# Design review: an antibody Fv against a Paenibacillus ESAT-6-like protein

The target was an ESAT-6-like protein from Paenibacillus. Its site lay along helices, on a surface rich in charged and polar side chains with a few nonpolar patches.

Target sequence: MPTPQEIRRQAANVNSAAEDVRREQSKNDSSAGQSSTWWKGEAGDTYRKEYAEISQEITKLLNRLRDLQSQLSRLAAGVQRADEERARARAAEEAAQRALAAAAKKK

Starting Fv: VH: QVQLVQSGAEVKKPGASVKVSCKASGYFFLGYEIHWVRQAPGQGLEWMGRINPFDGDTKYAPRLQDRVTMTRDTSTSTVYMELSSLRSEDTAVYYCARLPNYWDDYWGQGTTVTVSS VL: DVVMTQSPLSLPVTLGQPASISCKSSQSLLKDNGGDKLNWFQQRPGQSPRRLIYWADNRDSGVPDRFSGSGSGTDFTLKISRVEAEDVGVYYCMQNLEDPYTFGQGTRLEIK

Computed backbone of the complex, before any changes:
Amino acid sequence: MPTPQEIRRQAANVNSAAEDVRREQSKNDSSAGQSSTWWKGEAGDTYRKEYAEISQEITKLLNRLRDLQSQLSRLAAGVQRADEERARARAAEEAAQRALAAAAKKK
Amino acid sequence: QVQLVQSGAEVKKPGASVKVSCKASGYFFLGYEIHWVRQAPGQGLEWMGRINPFDGDTKYAPRLQDRVTMTRDTSTSTVYMELSSLRSEDTAVYYCARLPNYWDDYWGQGTTVTVSS
Amino acid sequence: DVVMTQSPLSLPVTLGQPASISCKSSQSLLKDNGGDKLNWFQQRPGQSPRRLIYWADNRDSGVPDRFSGSGSGTDFTLKISRVEAEDVGVYYCMQNLEDPYTFGQGTRLEIK
């Protein structure tokens, strides 16, 4: 099982990849928008319609990456909580062993 | 610079219709939906619907669907919202907005529509 | 329709102190893959609304880091760690999981 920190690093990597895709989409959006000034007519209109569809699908991909980031963050929190519960149980066991040892010395 | 510029204030009588325009600039108009949100005086926000400028597809709030029509003109990068059979409770500021999930929102300046007898 | 309920509706705060606004939905806003479809908006006096937070805890660009969102499912919170004078306004939560999109009633933040 990876550590909470390793999982959070993976969530950060997903976010960085999503931001890269968002930046490229913004550049492509600008280029597609400007194309109407020099590429008129049916072929140009078809290109812009097809690009708009692709741009909307890229938006869906970005939403899925955000969902993955959220899932990874929840997993990290869950693993951390489990680690804390395990540590608490170990501390309780050690305290019980010390108490037994102390009781044994009285005899 | 992304801008959404709306048409000016309107005063209408009950039973009339109003058509508010929202002209987009500074971004790829076809790639992002435009929403309409209104706010009655001293009240909160109410979502009216949205239009996908790519294909003209619309979704309207059920309370308004029999009276609202949203259209777009791709040649002028403009969205229109028309509300018919106006009532006094339709008095509000009407906003258009671009609300993508992952980047900043952009709102028009608002259009005041006053319905009075 | 998903009903969004905010509390408090009026929030007087001393400058520099924290503020917290609650938003509760009538149904879970959690989509199958883990994203909560909950947004927070700020409307300053005389201005159009501005989104602060999308998907419960993601700050929009240019939003100061003193604003944070948290929560999941039906219970959500917007926090301002240190209130500044420019934070005066009305704050709305909004769900965009199901049509029609719906807003909370708004919380008016004032400096006392």

Numbering is sequential along each chain and follows no antibody scheme. Every structure and outcome here was computed, and nothing was measured in a laboratory.

Initially, heavy-chain Phe28 rested against target Asp29, Ala32, Gly33, Tyr51 and Ala52, while the light chain met the stretch from target Asn63 to Arg74. Each candidate was built on, and compared with, the current lead, meaning the best design up to that point.

## Heavy-chain p.Trp103Asp

Computed binding went up with this CDR-H3 mutation, which was kept. Tryptophan had lain against target Arg22, Thr59 and Leu62, whereas aspartate only grazed Arg22. A negative charge near that arginine may have been worth more than the ring's broad contact.

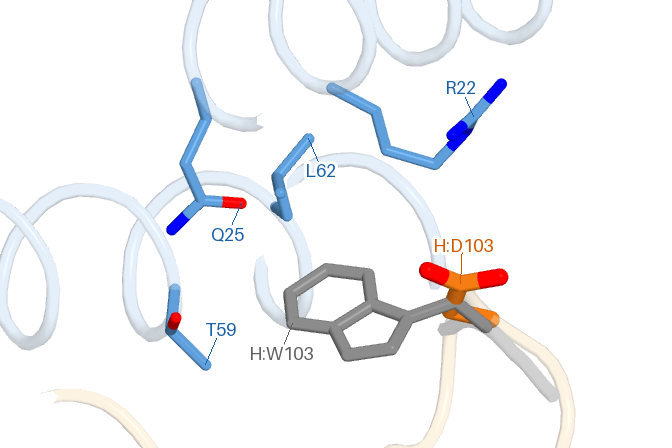
Heavy-chain p.Trp103Asp near target Arg22, Thr59 and Leu62, with the old side chain gray, the new one orange and target residues blue. These views use one predicted model apiece and draw its polar contacts as dashes; the text follows the consensus of the predictions, so the two can differ.

## Light-chain p.Gly34Lys + p.Trp55Asp + p.Asn58Ser

Predicted affinity was far lower, and the candidate could not be placed reliably. The glycine backbone had hydrogen-bonded to target Arg74, and the tryptophan had covered target Asn63, Arg66 and Asp67; the asparagine had no stable contact. Disturbing either of the first two could explain the drop.

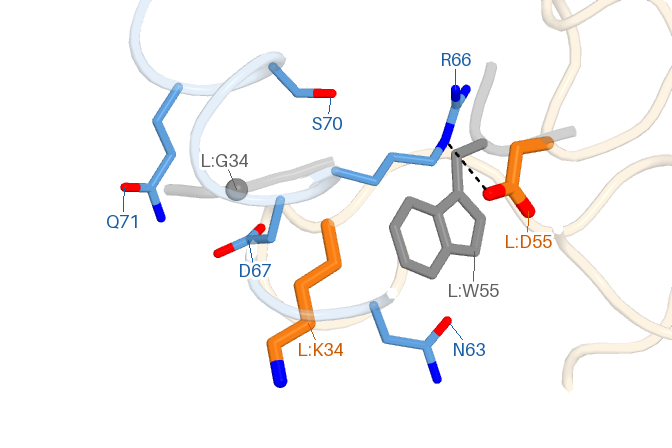
Light-chain p.Trp55Asp + p.Gly34Lys near target Asn63, Arg66, Asp67 and Gln71.

## Heavy-chain p.Phe54Lys + light-chain p.Lys37Tyr

This pair was expected to give a much stronger binder and became the current lead. In CDR-H2, phenylalanine had touched target Lys49, Ala52 and Glu53. Lysine kept the last two and hydrogen-bonded to target Gln56, plausibly a better match for this polar patch. The CDR-L1 mutation reduced a salt bridge with target Asp67 to a glancing contact. Neither mutation was tried alone.

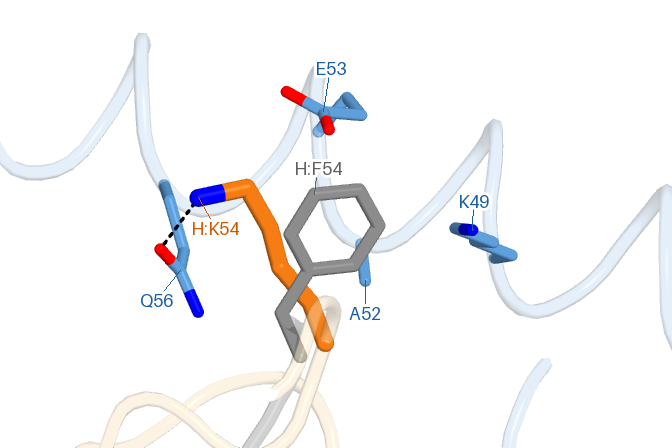
Heavy-chain p.Phe54Lys near target Lys49, Ala52, Glu53 and Gln56.

## Heavy-chain p.Asp104Leu + light-chain p.Asp36Ser

Computed binding was essentially unchanged, and the pair was not kept. Heavy-chain position 104 had no stable contact either way. Light-chain Ser36 gave up a salt bridge to target Arg74, but light-chain Asp57 formed one instead, which may have compensated.

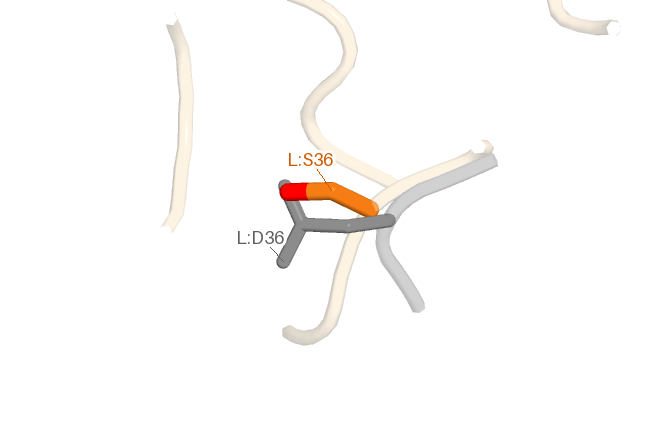
Light-chain p.Asp36Ser, with the old binder overlaid on the new pose and no target residue close enough to draw.

## Heavy-chain p.Leu30Ala + p.Asn101Gln

These mutations sent computed binding sharply down. In CDR-H1, alanine kept the backbone hydrogen bond to target Gln56 but lost leucine's packing against target Arg48 and Ala52. In CDR-H3, the longer glutamine settled against target Asn63, which light-chain Trp55 no longer contacted. Either loss of packing could have been responsible.

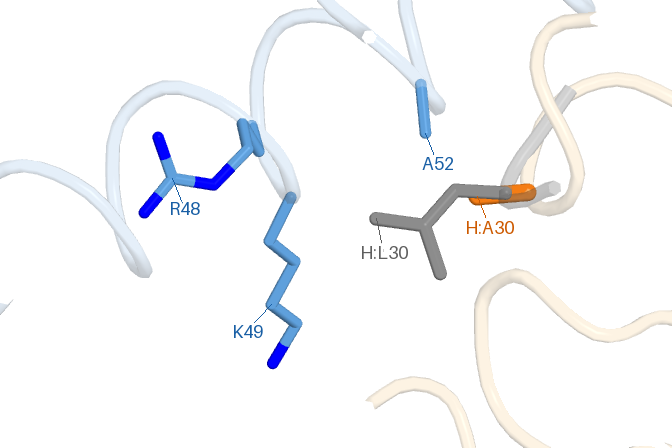
Heavy-chain p.Leu30Ala near target Arg48, Lys49 and Ala52.

## Heavy-chain p.Asp105Ser + light-chain p.Asn58Arg + light-chain p.Tyr101Ser

Predicted affinity was higher, and all three mutations were carried forward. In CDR-L2, asparagine had only brushed target Arg66. Arginine hydrogen-bonded to target Asn15 and formed a salt bridge with target Glu19, apparently outweighing the like charge of Arg66 nearby. Neither serine position contacted the target steadily before or after, although indirect effects remained possible. Elsewhere, light-chain Tyr37 gained a hydrogen bond to target Asp67, while light-chain Asp36 lost its bridge to target Arg74.

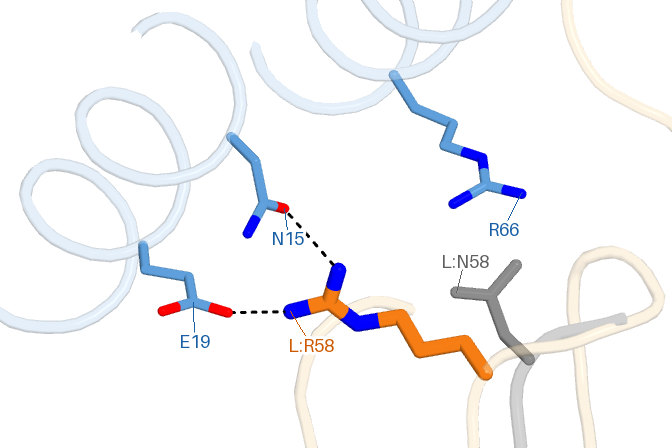
Light-chain p.Asn58Arg near target Asn15, Glu19 and Arg66.

## Heavy-chain p.Phe28Arg + p.Gly31Asp + p.Asp103Tyr

A much weaker binder was expected, with no dependable pose. The mutations removed the ring lying over target Ala32 and Gly33, altered a glycine whose backbone bonded to target Gln56, and took away the acid now paired with target Arg22. Their separate costs were unresolved.

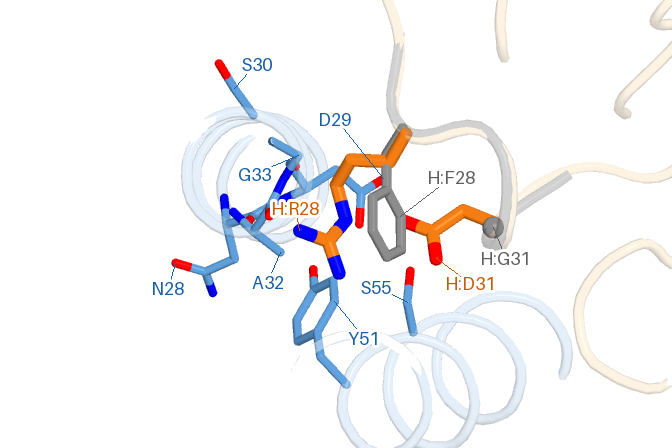
Heavy-chain p.Phe28Arg + p.Gly31Asp, overlaid on the earlier pose, near target Asp29, Ala32, Tyr51 and Ser55.

## Heavy-chain p.Lys54Pro

Proline lowered predicted affinity. Lysine had extended along target Ala52, Glu53 and Gln56, by now forming a salt bridge with Glu53, while proline reached only Ala52. Heavy-chain Leu30 and Tyr32 also lost hydrogen bonds, suggesting that the disturbance spread to CDR-H1.

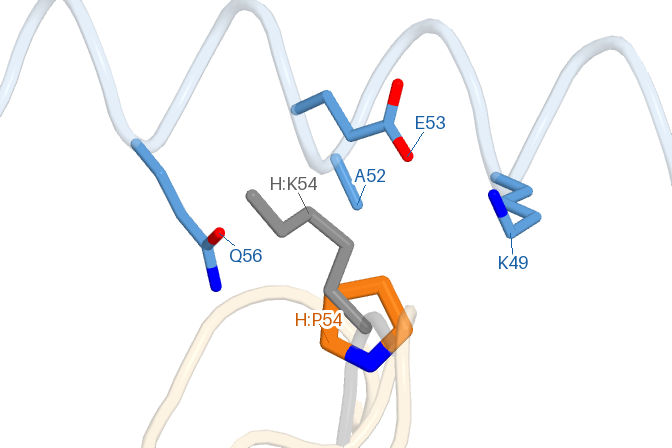
Heavy-chain p.Lys54Pro near target Ala52, Glu53 and Gln56.

## Light-chain p.Gly34His

Computed binding fell steeply with this single mutation, leaving the pose uncertain. Glycine had offered a backbone hydrogen bond to target Arg74. This part of CDR-L1 probably lacked room for a bulky side chain or needed glycine's backbone freedom.

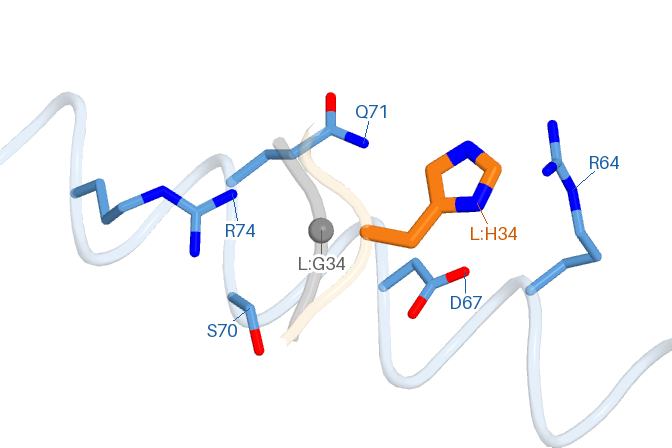
Light-chain p.Gly34His near target Asp67, Gln71 and Arg74.

## Heavy-chain p.Phe28Arg

On its own, this mutation made predicted affinity far lower, and no reliable complex emerged. Phenylalanine had covered target Asp29, Ala32, Gly33, Tyr51 and Ala52. The small residues there likely left a nonpolar hollow that suited a ring and made burying a charge costly.

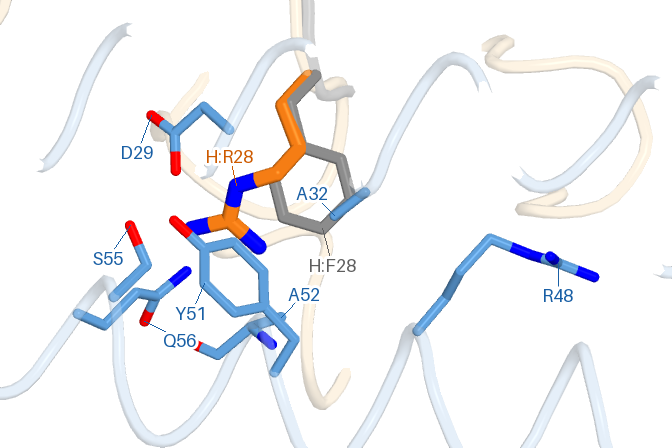
Heavy-chain p.Phe28Arg, overlaid on the earlier pose, near target Asp29, Ala32, Tyr51 and Ala52.

## Heavy-chain p.Lys54Tyr + light-chain p.Asp32Ser + light-chain p.Pro100Ser

This candidate was expected to bind much more weakly. Tyrosine replaced the salt bridge to target Glu53 with a hydrogen bond and lay against target Lys49 instead of Gln56, much like the original phenylalanine. Light-chain position 32 lost a faint contact with target Gln71. Light-chain position 100 had no stable contact, though removing proline might have loosened CDR-L3.

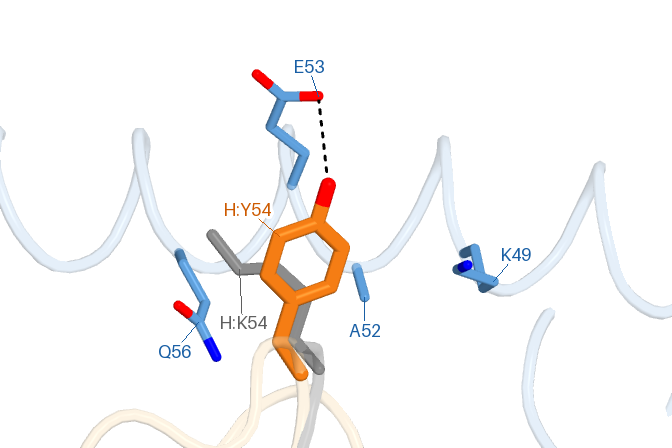
Heavy-chain p.Lys54Tyr near target Lys49, Glu53 and Gln56.

## Heavy-chain p.Gly31Ser + light-chain p.Arg58Asn

With this pair, computed binding went down. Serine hydrogen-bonded to target Asp29 and Ser55, replacing glycine's backbone bond to target Gln56. The restored asparagine bonded to target Arg66 but gave up target Asn15 and Glu19. Heavy-chain Tyr32 also lost its bonds to target Arg22 and Asp29, so the result did not isolate the arginine's value.

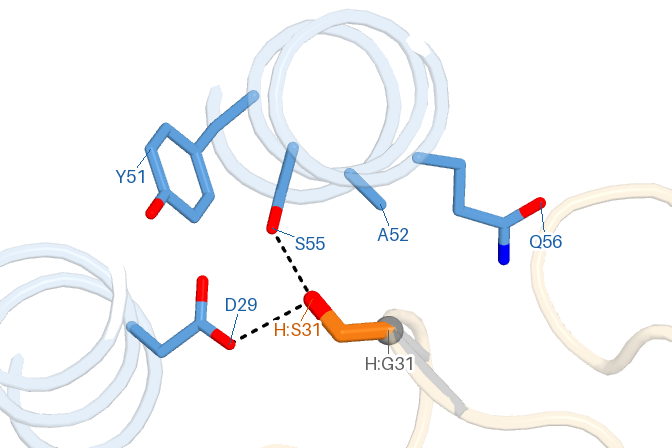
Heavy-chain p.Gly31Ser near target Asp29, Ser55 and Gln56.

## Heavy-chain p.Lys54Tyr + p.Asp103Trp

Predicted affinity dropped a long way. Tyrosine again hydrogen-bonded to target Glu53, and tryptophan spread over target Arg22, Gln25 and Leu62, but the salt bridges to Glu53 and Arg22 were gone. Aromatic bulk appeared to be a poor substitute for matched charge at these positions.

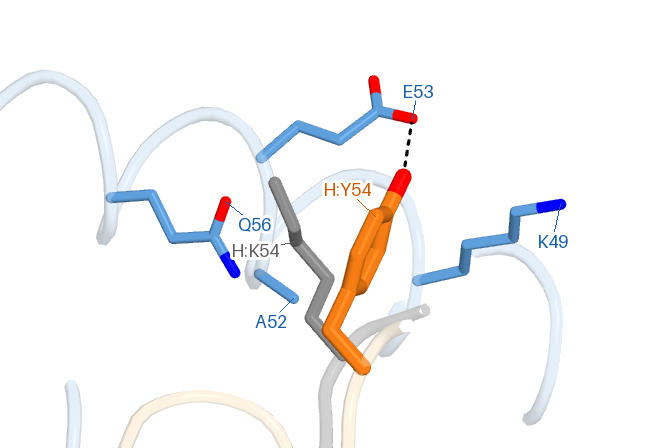
Heavy-chain p.Lys54Tyr beside target Lys49, Ala52, Glu53 and Gln56.

## Heavy-chain p.Leu30Glu + heavy-chain p.Asn101His + light-chain p.Trp55Leu

The three together were expected to give a far weaker binder, whose placement was unresolved. In the current lead, heavy-chain Leu30 lay against target Arg48, heavy-chain Asn101 hydrogen-bonded to target Asn63, and light-chain Trp55 covered target Asn63 and Arg66. No single mutation could be blamed.

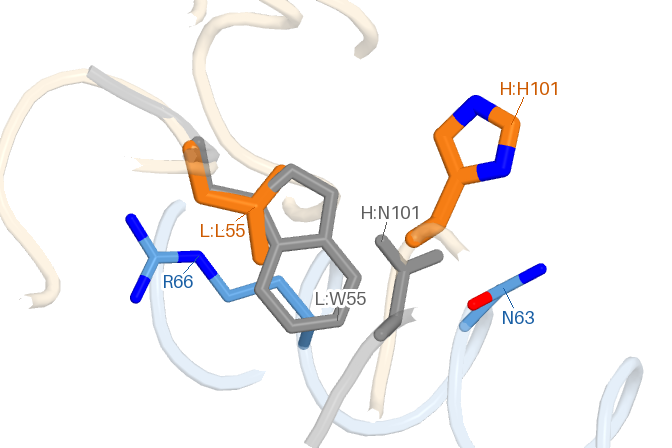
Light-chain p.Trp55Leu + heavy-chain p.Asn101His, overlaid on the earlier pose, near target Asn63 and Arg66.

## Heavy-chain p.Phe28Pro + p.Gly31Ser + p.Lys54Ser

Computed binding went down markedly. Proline covered only part of the phenylalanine's patch, missing target Ala32 and Ala52. Heavy-chain Ser31 bonded to target Ser55 instead of Gln56, and heavy-chain Ser54 merely skimmed the surface, without a salt bridge. The shorter side chains at heavy-chain positions 28 and 54 probably left too little contact.

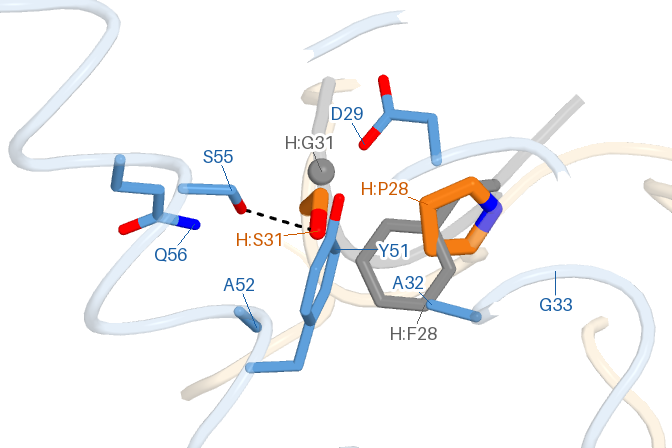
Heavy-chain p.Phe28Pro + p.Gly31Ser near target Asp29, Gly33, Tyr51 and Ser55.

## Heavy-chain p.Lys54Arg

Predicted affinity stayed about level, and the current lead kept its lysine. Arginine lay along the same target residues, Ala52, Glu53 and Gln56, with a hydrogen bond to Gln56 in place of the Glu53 salt bridge. Length and positive charge thus seemed to matter more than that particular bridge.

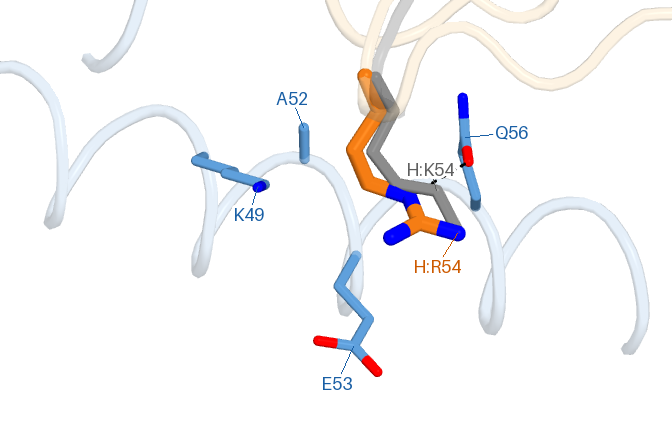
Heavy-chain p.Lys54Arg near target Ala52, Glu53 and Gln56.

## Heavy-chain p.Lys54Trp + heavy-chain p.Tyr102Leu + light-chain p.Asn33Phe

This combination had far lower predicted affinity and no trustworthy pose. It removed the lysine facing target Glu53, the CDR-H3 ring against target Ala18, Arg22 and Leu62, and an asparagine whose backbone bonded to target Arg74. The contacts could not show which mattered most.

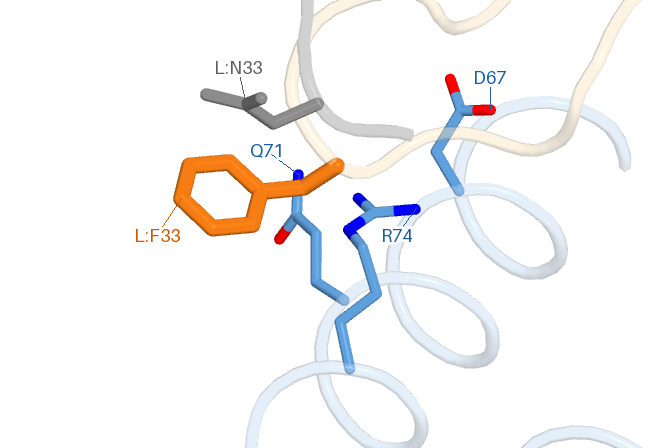
Light-chain p.Asn33Phe, overlaid on the earlier pose, near target Asp67, Gln71 and Arg74.

## Heavy-chain p.Tyr32Leu + light-chain p.Trp55Ser

A weaker binder was expected from this pair. Tyrosine had both packed against and hydrogen-bonded to target Arg22 and Asp29, whereas leucine only brushed target Gln56. Serine lost tryptophan's hold on target Asn63 and Arg66. New packing against that arginine by heavy-chain Tyr102 and light-chain Arg58 may have softened the loss.

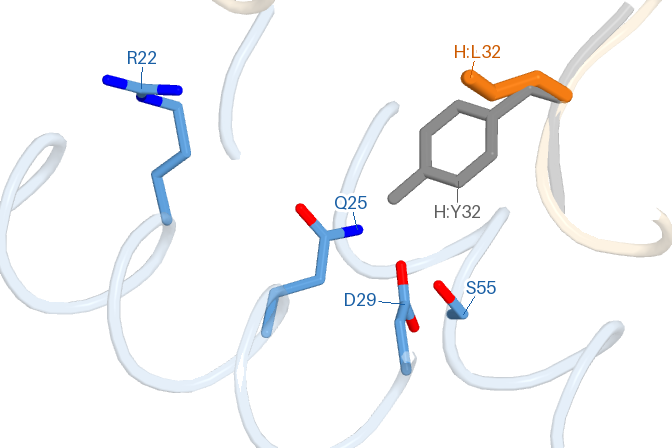
Heavy-chain p.Tyr32Leu near target Arg22, Gln25 and Asp29.

## The final design and what the predictions favored

The best design carried heavy-chain p.Phe54Lys + p.Trp103Asp + p.Asp105Ser and light-chain p.Lys37Tyr + p.Asn58Arg + p.Tyr101Ser. Its predicted affinity was far higher than that of the starting Fv, and its interface was modelled with confidence.

Final Fv: VH: QVQLVQSGAEVKKPGASVKVSCKASGYFFLGYEIHWVRQAPGQGLEWMGRINPKDGDTKYAPRLQDRVTMTRDTSTSTVYMELSSLRSEDTAVYYCARLPNYDDSYWGQGTTVTVSS VL: DVVMTQSPLSLPVTLGQPASISCKSSQSLLKDNGGDYLNWFQQRPGQSPRRLIYWADRRDSGVPDRFSGSGSGTDFTLKISRVEAEDVGVYYCMQNLEDPSTFGQGTRLEIK

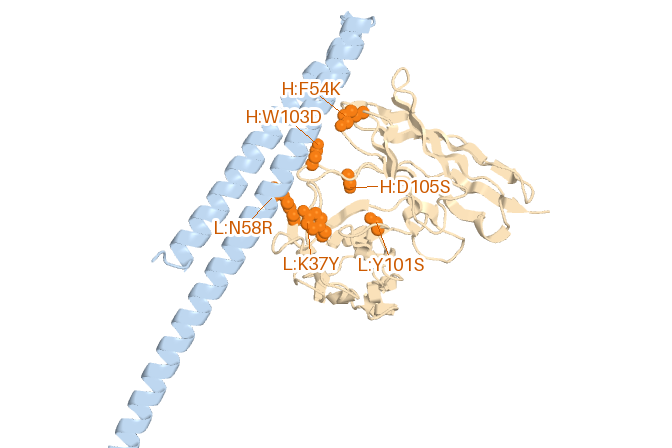
The final complex, with the target pale blue, the binder pale orange and side chains that differ from the start as orange spheres.

Single mutations gave the clearest guidance. The predictions favored a nonpolar ring at heavy-chain position 28, over target Ala32, Gly33 and Ala52, and an acid at heavy-chain position 103, beside target Arg22. They also favored lysine or arginine at heavy-chain position 54, along target Glu53 and Gln56, and glycine at light-chain position 34, by target Arg74.

Combined mutations gave less direct support to light-chain Arg58, reaching target Glu19, and to heavy-chain Leu30 and Asn101, against target Arg48 and Asn63 respectively. The same held for the rings of heavy-chain Tyr32 and Tyr102 around target Arg22, and light-chain Trp55 over target Arg66.

The changes to avoid, on these predictions, were arginine in place of heavy-chain Phe28, bulk at light-chain Gly34, short side chains at heavy-chain position 54, and aromatic rings in place of the matched charges at heavy-chain positions 54 and 103.